Stepwise mutation of a nanobody against a bacterial DUF3052 domain-containing protein

The target was a bacterial DUF3052 domain-containing protein. Its binding site was a largely acidic surface formed by part of a helix and the neighbouring loops.

Target sequence: MPVTALFKRLNLKEQTEVLVLDAPDSFEAEVEALDDVPVYDDVRDIDEIAFALVFVMSEAQVEAAAEAIAPKAQADAIIWFAYPKITSKRYRCDFDRDTGWAALGELGFEGVRQVALDADWSALRFRRVNYTKTVKRDPNQAQTQQRKARVEKKS

Starting nanobody (VHH) sequence: QVQLQESGGGLVQAGGSLRLSCAASGITDSGVAMAWYRQTPGKQRERIAIINYRGSTIYVDSVKGRFTISRDDAKNTMYLQMNSLIPEDTAVYYCNLLLFVGPRGEEFWGRGTQVTVSS

This is the structural model for those sequences.
């Protein structure tokens, strides 16, 4: 059977494992409903990330999670950051949809789509900026391209 | 243990300026966010500006361009510079501090300071 309506809205399709970080208690049932998909709650327990849902309330938490996730994120990884809505009565957030994402941008990710998860949480989907280049996901080759830096001048 | 004290409120003519301060004590570490709320009688308290530990700021539309929140971490003090004041800014202004500990964080409040803008 397919994933729940929530994870279907988050574009979980054929990924064989899922990272869910710091989910609030209100999301336990949604995570448990993922019957046939292993769910990890610690970046150290997963080798490569194809799909992640990360709950954050502060820009410091965004920074820490982004730094942990980025080295393991596949080129086509679907990464969601969930954060409290300004209207939430239960949770506070020190950033909004237009701020707080600098660490992800510095690590080469861009926000592409937002959805509401529930009355308290919104989520913003991130993906790697460089995905469209013909770059192998060889860690050695990726490090070499990083040291050479940028898209080459084409004159 | 965390205590917040606002100052700088008062009476000012429309078009004038005020600077509010919020001195915080009992804060043990970084990662805090600080905010200004305001409340008029009979209405809910509304957050009008917030500044996080990195200095990122958010304002409600009604104060954007007129109010500036800032913080001095060495003094554990937050400020609100209020320019181009209008009578609709008349309210009690509250300092708020948010620690991101536990599942929902902990909030602390000042006693409030009155701002009155006369026409």
């Amino acid at each position: 059977m397919p994933v729940t309506a929530l994870f279907k809205r988050l574009n979980l399709k054929e990924q064989t494992e899922v990272l869910v970080l710091d989910a609030p208690d209100s999301f336990e049932a949604e995570v448990e409903a993922l019957d046939d998909v292993p769910v990890y709650d610690d970046v150290r327990d997963i080798d490569e990330i194809a799909f992640a849902l990360v709950f954050v309330m502060s820009e410091a938490q965004v920074e820490a999670a982004a730094e942990a996730i980025a080295p393991k994120a596949q080129a086509d990884a679907i990464i969601w950051f969930a954060y409290p809505k300004i209207t939430s009565k239960r949770y506070r957030c020190d950033f909004d949809r237009d701020t707080g994402w600098a660490a992800l941008g510095e690590l080469g990710f861009e926000g592409v789509r937002q959805v509401a998860l529930d009355a308290d949480w919104s989520a913003l989907r991130f993906r790697r900026v460089n995905y469209t280049k013909t770059v192998k996901r060889d860690p050695n080759q990726a490090q070499t391209q990083q040291r050479k830096a940028r898209v080459e001048k084409k004159s | 243990q965390v205590q917040l004290q606002e100052s700088g409120g008062g009476l000012v003519q429309a078009g004038g300026s005020l600077r509010l301060s919020c001195a915080a004590s009992g804060i043990t570490d970084s990662g805090v966010a600080m905010a200004w709320y305001r409340q008029t009688p009979g209405k809910q308290r509304e957050r009008i500006a917030i500044i996080n530990y990195r200095g990122s700021t958010i304002y409600v539309d009604s104060v954007k361009g007129r109010f500036t929140i800032s913080r001095d971490d060495a003094k554990n003090t937050m400020y609100l510079q209020m320019n181009s004041l209008i009578p609709e800014d008349t309210a009690v202004y509250y300092c708020n501090l948010l620690l991101f500990v536990g599942p929902r964080g902990e909030e602390f409040w000042g006693r409030g300071t009155q701002v009155t803008v006369s026409s």

Residues were numbered sequentially along each chain, not by an antibody scheme. In the starting design, the binder's second complementarity-determining region (CDR2) met target Glu59, Ala60 and Glu63 on the helix and the loop from Asp94 to Asp96. CDR1 also touched target Asp94, and CDR3 lay against target Met57, Ser58, Arg90 to Arg92, and Asp94. All structures, and all effects on binding, were computed rather than measured. Each step was applied to the best design so far, termed the reference.

Step 1. Mutating asparagine 52 to valine in CDR2 appeared to hurt predicted binding severely. The asparagine had hydrogen-bonded to target Glu59 and rested against Asp94, whereas the variant could not be placed reliably on the target. A branched, nonpolar side chain cannot form that bond and was probably ill-suited to a site between two carboxylates. Asn52 was retained.

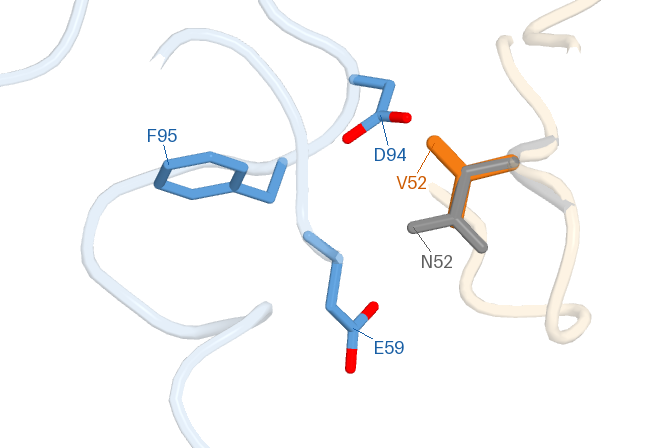
Asparagine 52 (gray) to valine (orange), with the variant laid onto the reference pose and target Glu59, Asp94 and Phe95 in blue. Each close-up shows one of several predicted models, with close polar atoms joined by dashes; the text goes by what most predictions agree on, which may be fewer bonds.

Step 2. For the serine 56 to threonine variant, predicted affinity rose relative to the reference. This CDR2 serine had only grazed target Glu59, but threonine hydrogen-bonded to it and also lay against target Thr99. The added methyl group may have supplied packing while orienting the hydroxyl. The variant became the reference.

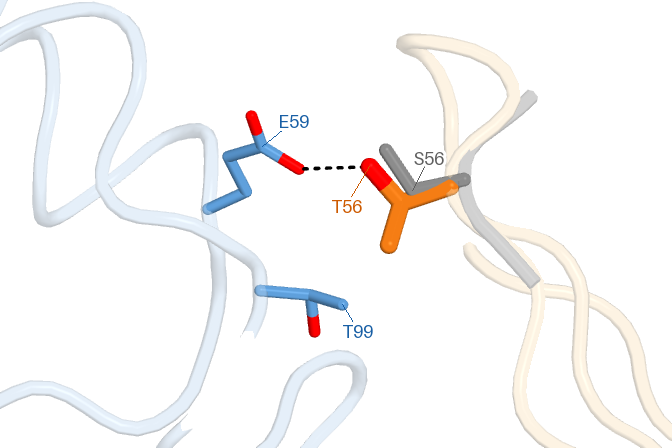
Serine 56 to threonine, with target Glu59 and Thr99.

Step 3. Tyrosine 53 to serine in CDR2 was examined together with proline 103 to isoleucine and glutamate 106 to threonine in CDR3, and the prediction was essentially unchanged binding. Ser53 lost the tyrosine's contact with target Ala60 and its hydrogen bond to Glu63. Ile103 settled against target Asp22, whereas proline had brushed Met57 and Tyr91, and position 106 remained uninvolved. The backbone of binder Gly102 gained a hydrogen bond to target Gln61, while binder Arg104 left target Arg90 and Tyr91. Gains and losses may have cancelled, and none of the mutations was kept.

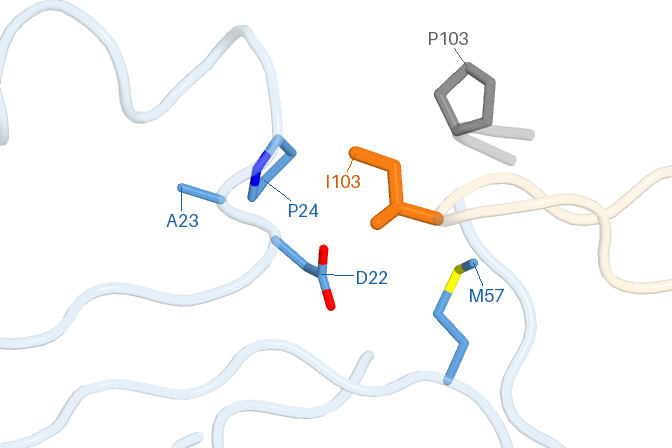
Proline 103 to isoleucine, with target Asp22, Ala23, Pro24 and Met57.

Step 4. Applied alone to the reference, tyrosine 53 to serine strongly disfavored predicted binding. With the tyrosine's hold on target Ala60 and Glu63 removed, no dependable binding mode emerged. This suggested that the CDR3 mutations of step 3 had compensated for the same loss. The reference was unchanged.

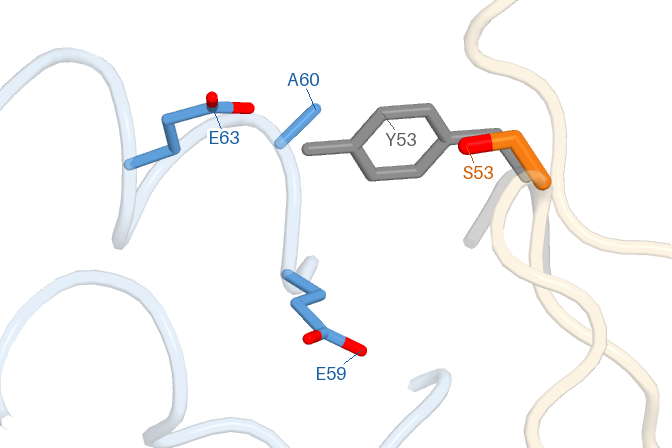
Tyrosine 53 to serine, laid onto the reference pose, with target Glu59, Ala60 and Glu63.

Step 5. In brief, valine 101 to arginine was expected to make little difference to binding. Neither residue at this CDR3 position touched the target consistently, so the new charge apparently found no partner despite the acidic site. Valine was kept.

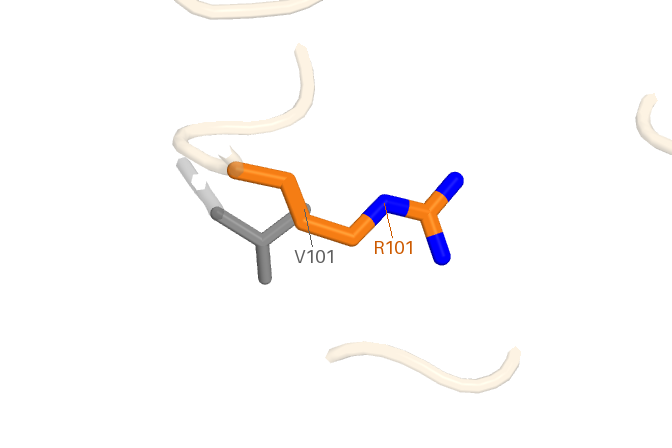
Valine 101 to arginine, with no target residue near enough to draw.

Step 6. Considered next were glycine 31 to aspartate in CDR1 with proline 103 to threonine and glycine 105 to serine in CDR3, which together raised predicted affinity. Asp31 hydrogen-bonded to target Ser58, where glycine had made no lasting contact, although it lay near the like charge of target Asp94. Thr103 exchanged the proline's glancing contacts for packing against target Asp22, and Ser105 only skimmed target Met57 and Arg92, much as glycine had skimmed Met57. The backbone of binder Gly102 again bonded to target Gln61. Meanwhile, binder Tyr53 lost its hold on target Ala60 and Glu63, and binder Arg104 left target Arg90. The new contacts presumably outweighed these losses, but no single mutation could be credited. All three entered the reference.

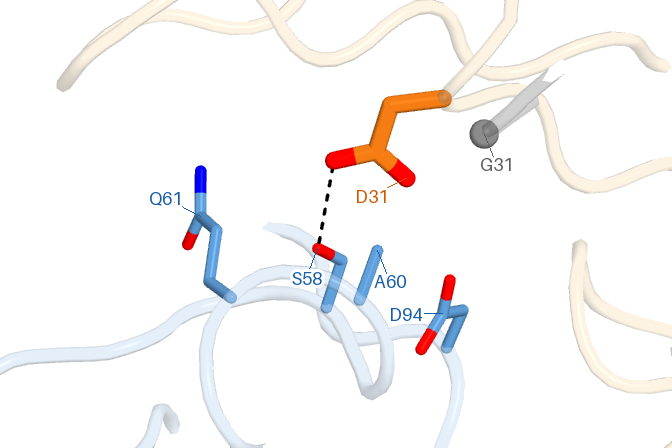
Glycine 31 to aspartate, with target Ser58, Ala60, Gln61 and Asp94.

Step 7. Mutating isoleucine 58 to methionine in CDR2 seemed not to matter for predicted binding. Both side chains lay against target Phe95 and Asp96, and methionine also reached Thr99. Isoleucine probably already covered this patch adequately, and it was retained.

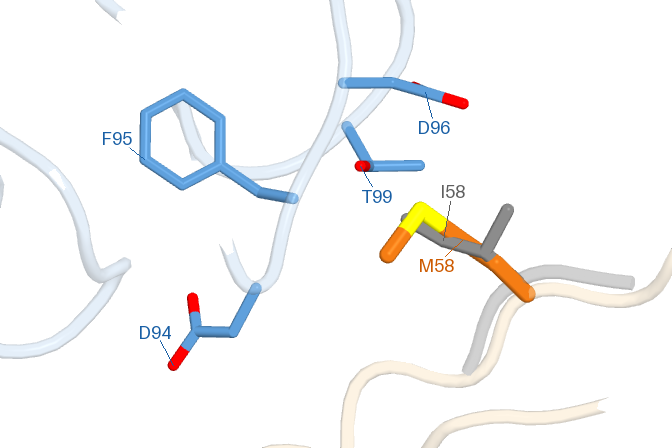
Isoleucine 58 to methionine, with target Asp94, Phe95, Asp96 and Thr99.

Step 8. For the threonine 103 to isoleucine variant, computed affinity stayed about level. Isoleucine preserved the contact with target Asp22 and added one with Pro24. The threonine hydroxyl therefore seemed dispensable, and the extra packing brought no evident benefit. Thr103 remained in the reference.

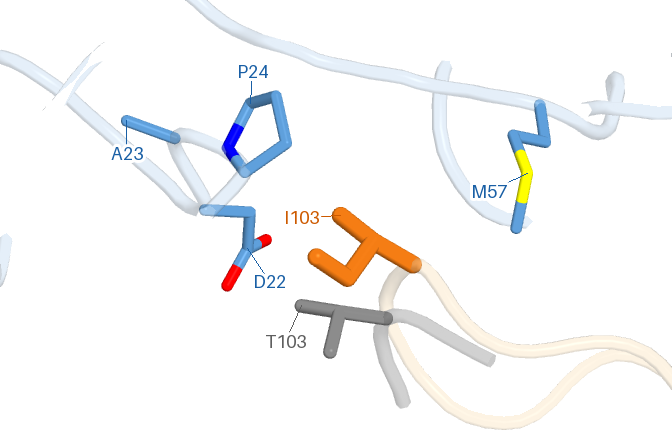
Threonine 103 to isoleucine, with target Asp22, Ala23, Pro24 and Met57.

Step 9. Aspartate 31 to tryptophan was examined, and the prediction was greatly reduced binding. The mutation removed the like charge near target Asp94 but also the hydrogen bond to Ser58. Tryptophan made no stable contact, although binder Tyr53 regained target Ala60. Because glycine had been tolerated here without that bond, the bulk of the indole probably contributed to the decline. Asp31 was kept.

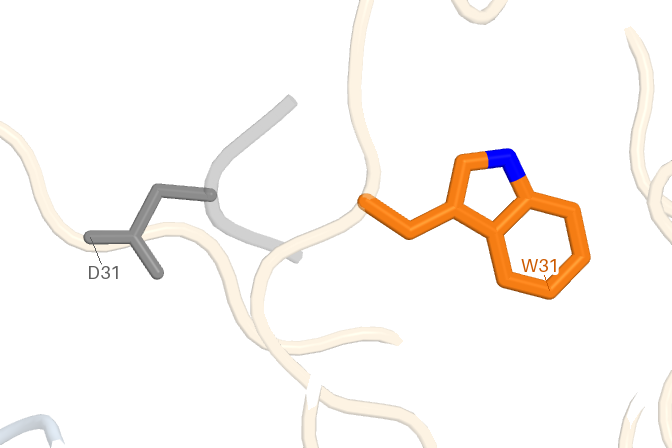
Aspartate 31 to tryptophan, with the reference laid onto the variant's pose and no target residue near enough to draw.

Step 10. Applied to the reference, isoleucine 58 to leucine was predicted to be roughly neutral for binding. Leucine kept the packing against target Phe95 and Asp96 and reached Thr99, while binder Thr56 lost its own contact with that residue. Together with step 7, this suggested that several medium-sized hydrophobic side chains could serve here. The mutation was not adopted.

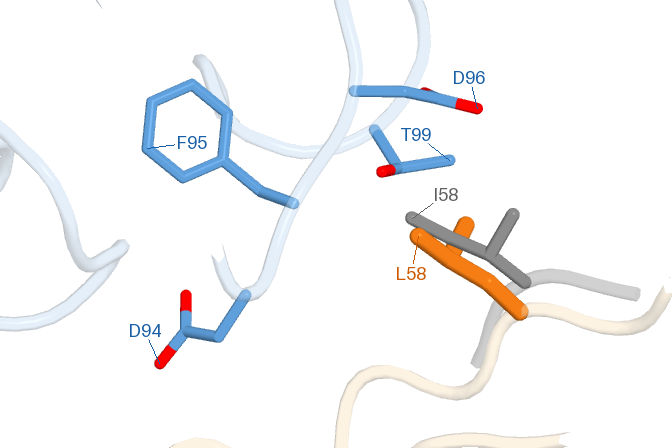
Isoleucine 58 to leucine, with target Asp94, Phe95, Asp96 and Thr99.

Step 11. In short, glycine 102 to leucine was expected to make binding much worse. This CDR3 glycine had bonded to target Gln61 through its backbone, and the variant had no well-defined position on the target. A large side chain may have crowded the interface or prevented a loop conformation that glycine permits. Gly102 was retained.

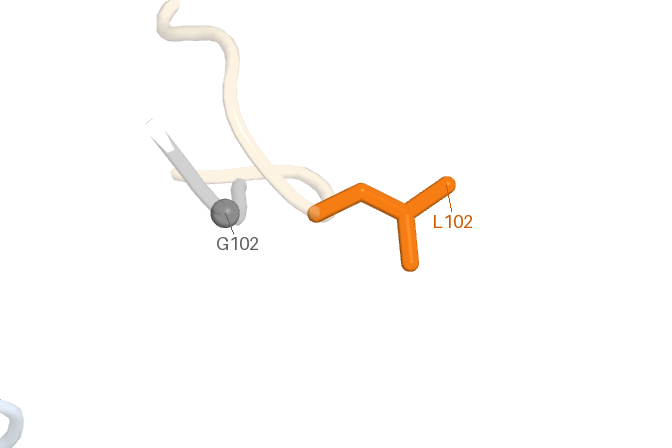
Glycine 102 to leucine, laid onto the reference pose, with no target residue near enough to draw.

Step 12. When phenylalanine 100 to tryptophan was considered, modelled affinity was sharply lowered. The CDR3 phenylalanine had nestled against target Met57, Ser58 and Asp94. Tryptophan kept Met57 and Ser58 but lost Asp94, and the binder shifted, suggesting that the larger ring did not fit the same space. The reference stood.

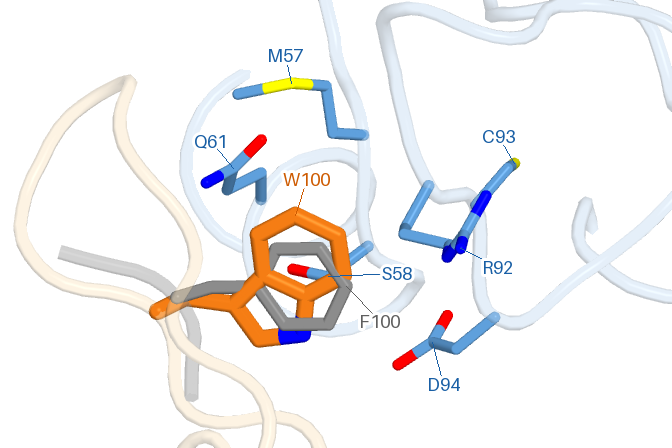
Phenylalanine 100 to tryptophan, with target Met57, Ser58, Gln61, Arg92, Cys93 and Asp94.

Step 13. Mutating phenylalanine 100 to asparagine appeared to be very damaging to predicted binding. No trustworthy arrangement of the complex was obtained. A short polar amide presumably could not replace the broad nonpolar face that the ring had presented to target Met57, Ser58 and Asp94. The mutation was discarded.

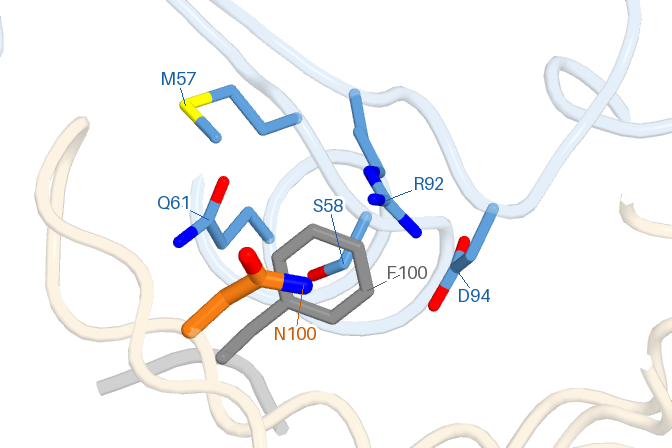
Phenylalanine 100 to asparagine, with target Met57, Ser58, Gln61, Arg92 and Asp94.

Step 14. For the arginine 54 to isoleucine variant, predicted affinity fell steeply. This CDR2 arginine had lain along target Glu59 and formed salt bridges with both Glu59 and Glu63. With isoleucine, the binder's placement became uncertain, probably because a short, uncharged side chain could not complement the acidic helix. Arg54 was kept.

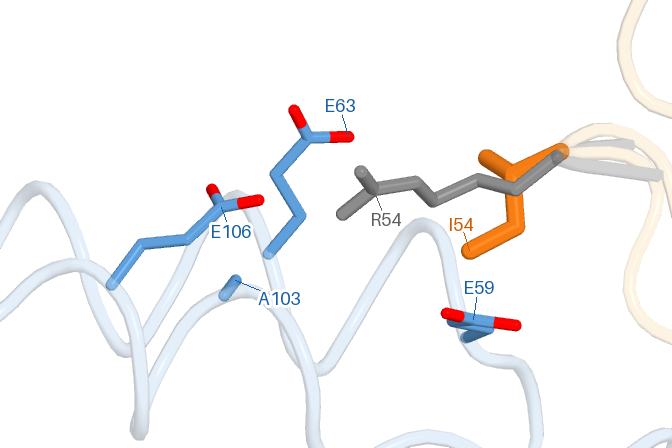
Arginine 54 to isoleucine, laid onto the reference pose, with target Glu59, Glu63, Ala103 and Glu106.

Step 15. Leucine 98 to arginine in CDR3 was examined, and the prediction was much weaker binding. Leucine had rested against target Arg92, whereas the variant sat differently on the target, with binder Arg98 merely grazing target Arg44. Placing a positive charge beside target Arg92 plausibly destabilized the original arrangement. Leu98 was retained.

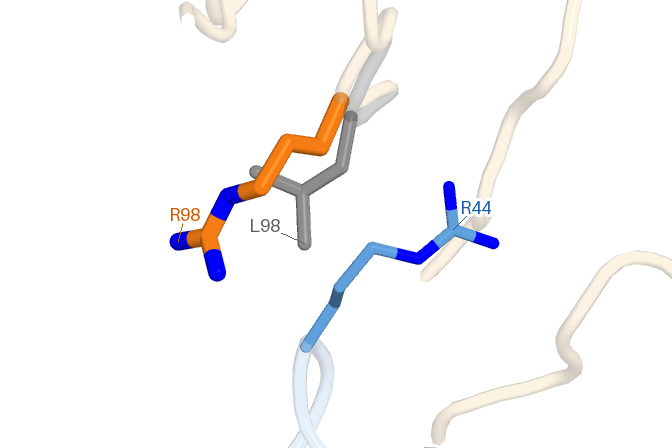
Leucine 98 to arginine, with the reference laid onto the variant's pose and target Arg44 drawn.

Step 16. Applied to the reference, phenylalanine 100 to leucine heavily disfavored modelled binding. Leucine still touched target Met57, Ser58 and Asp94. In addition, binder framework residue Tyr37 gained a hydrogen bond to target Arg92, and binder Tyr53 gained packing against target Glu59 and Ala60. These contacts did not explain the decline, although a flat ring may have filled the site better. The reference was unchanged.

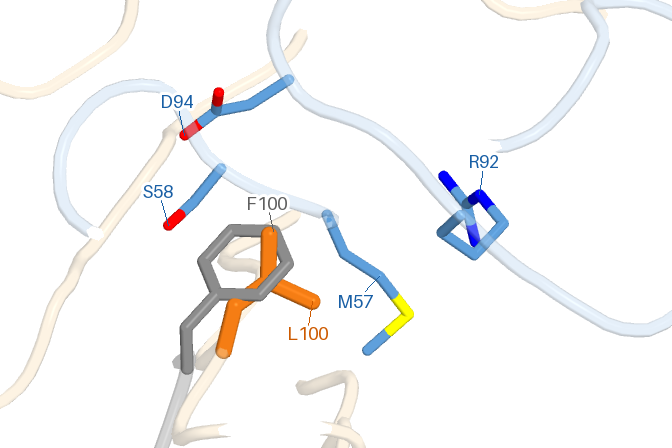
Phenylalanine 100 to leucine, with the reference laid onto the variant's pose and target Met57, Ser58, Arg92 and Asp94 drawn.

Step 17. Put briefly, phenylalanine 100 to tyrosine was expected to give far poorer binding. Tyrosine preserved the ring's packing and added a hydrogen bond to the backbone of target Arg92, a residue to which binder Tyr37 also bonded. Again the contacts did not account for the outcome, though accommodating the hydroxyl may have carried a steric or desolvation cost. Phe100 was kept.

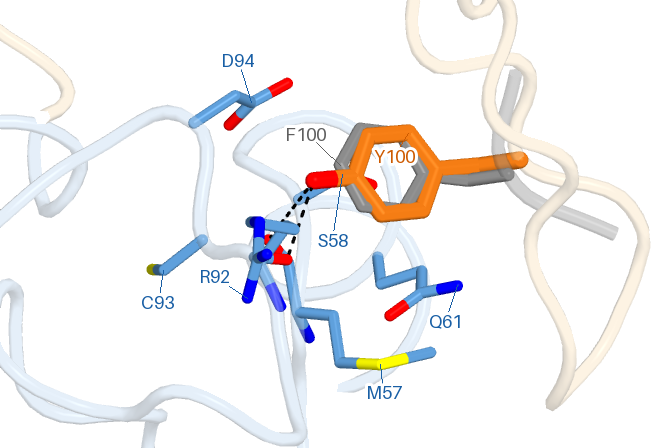
Phenylalanine 100 to tyrosine, with target Met57, Ser58, Gln61, Arg92, Cys93 and Asp94.

Step 18. Tyrosine 53 to serine was considered again, and relative to the current reference it raised predicted affinity. Both residues only brushed target Ala60. Binder Arg54 gained packing against that alanine but lost its salt bridge to target Glu59, and binder Thr56 lost contact with target Thr99, so the contacts did not clearly explain the gain. In contrast to step 4, the tyrosine had already lost its bond to target Glu63, which probably made it expendable. The variant became the reference.

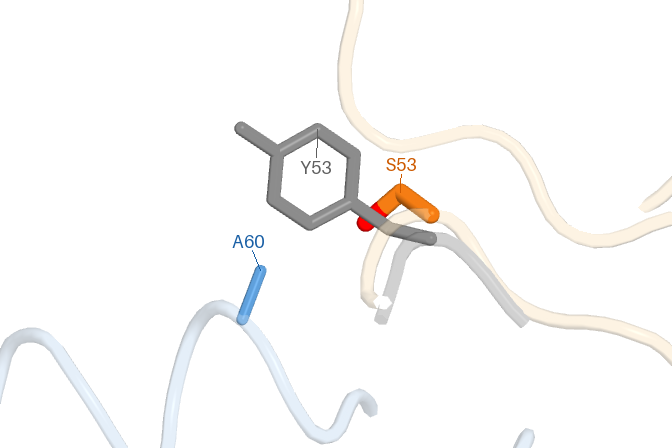
Tyrosine 53 to serine, with target Ala60.

The best design overall was that of step 18, which was predicted to bind far better than the starting nanobody. It carried glycine 31 to aspartate, tyrosine 53 to serine, serine 56 to threonine, proline 103 to threonine and glycine 105 to serine.

Final sequence: QVQLQESGGGLVQAGGSLRLSCAASGITDSDVAMAWYRQTPGKQRERIAIINSRGTTIYVDSVKGRFTISRDDAKNTMYLQMNSLIPEDTAVYYCNLLLFVGTRSEEFWGRGTQVTVSS

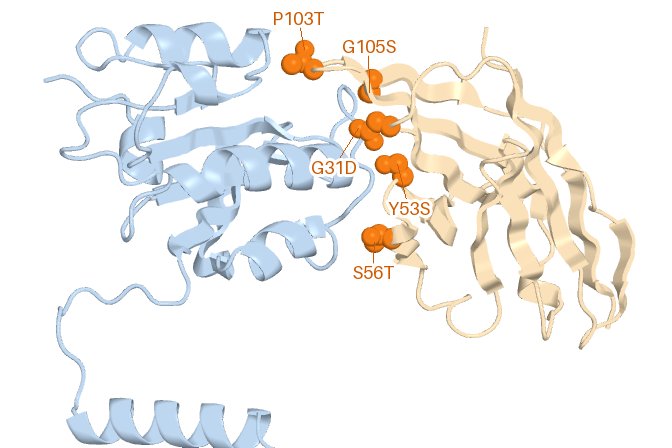
The final complex, with the target in pale blue, the binder in pale orange and the side chains that differ from the start as orange spheres.

Taken together, the predictions favored a binder that met the target's acidic helix with positive charge and hydrogen-bond donors: Arg54 paired with target Glu63, and Asn52 and Thr56 bonded to target Glu59. They also favored phenylalanine at binder position 100, against target Met57, Ser58 and Asp94, over all four alternatives tried. Binder Leu98 and Glu107 met target Arg92 with nonpolar packing and a salt bridge, and binder Ala33 and Ile50 rested against target Asp94. The preferred design also placed a short polar side chain at position 31 for target Ser58, and glycine at 102, whose backbone bonded to target Gln61. There was more latitude at binder position 58, which accepted isoleucine, leucine or methionine, and at 103, which accepted threonine or isoleucine.

The predictions argued against nonpolar replacements at binder positions 52 and 54, bulk at 31 and 102, and positive charge at 98. At position 53 the preference depended on context: tyrosine was favored while it bonded to target Glu63, and serine once CDR1 and CDR3 had acquired other contacts.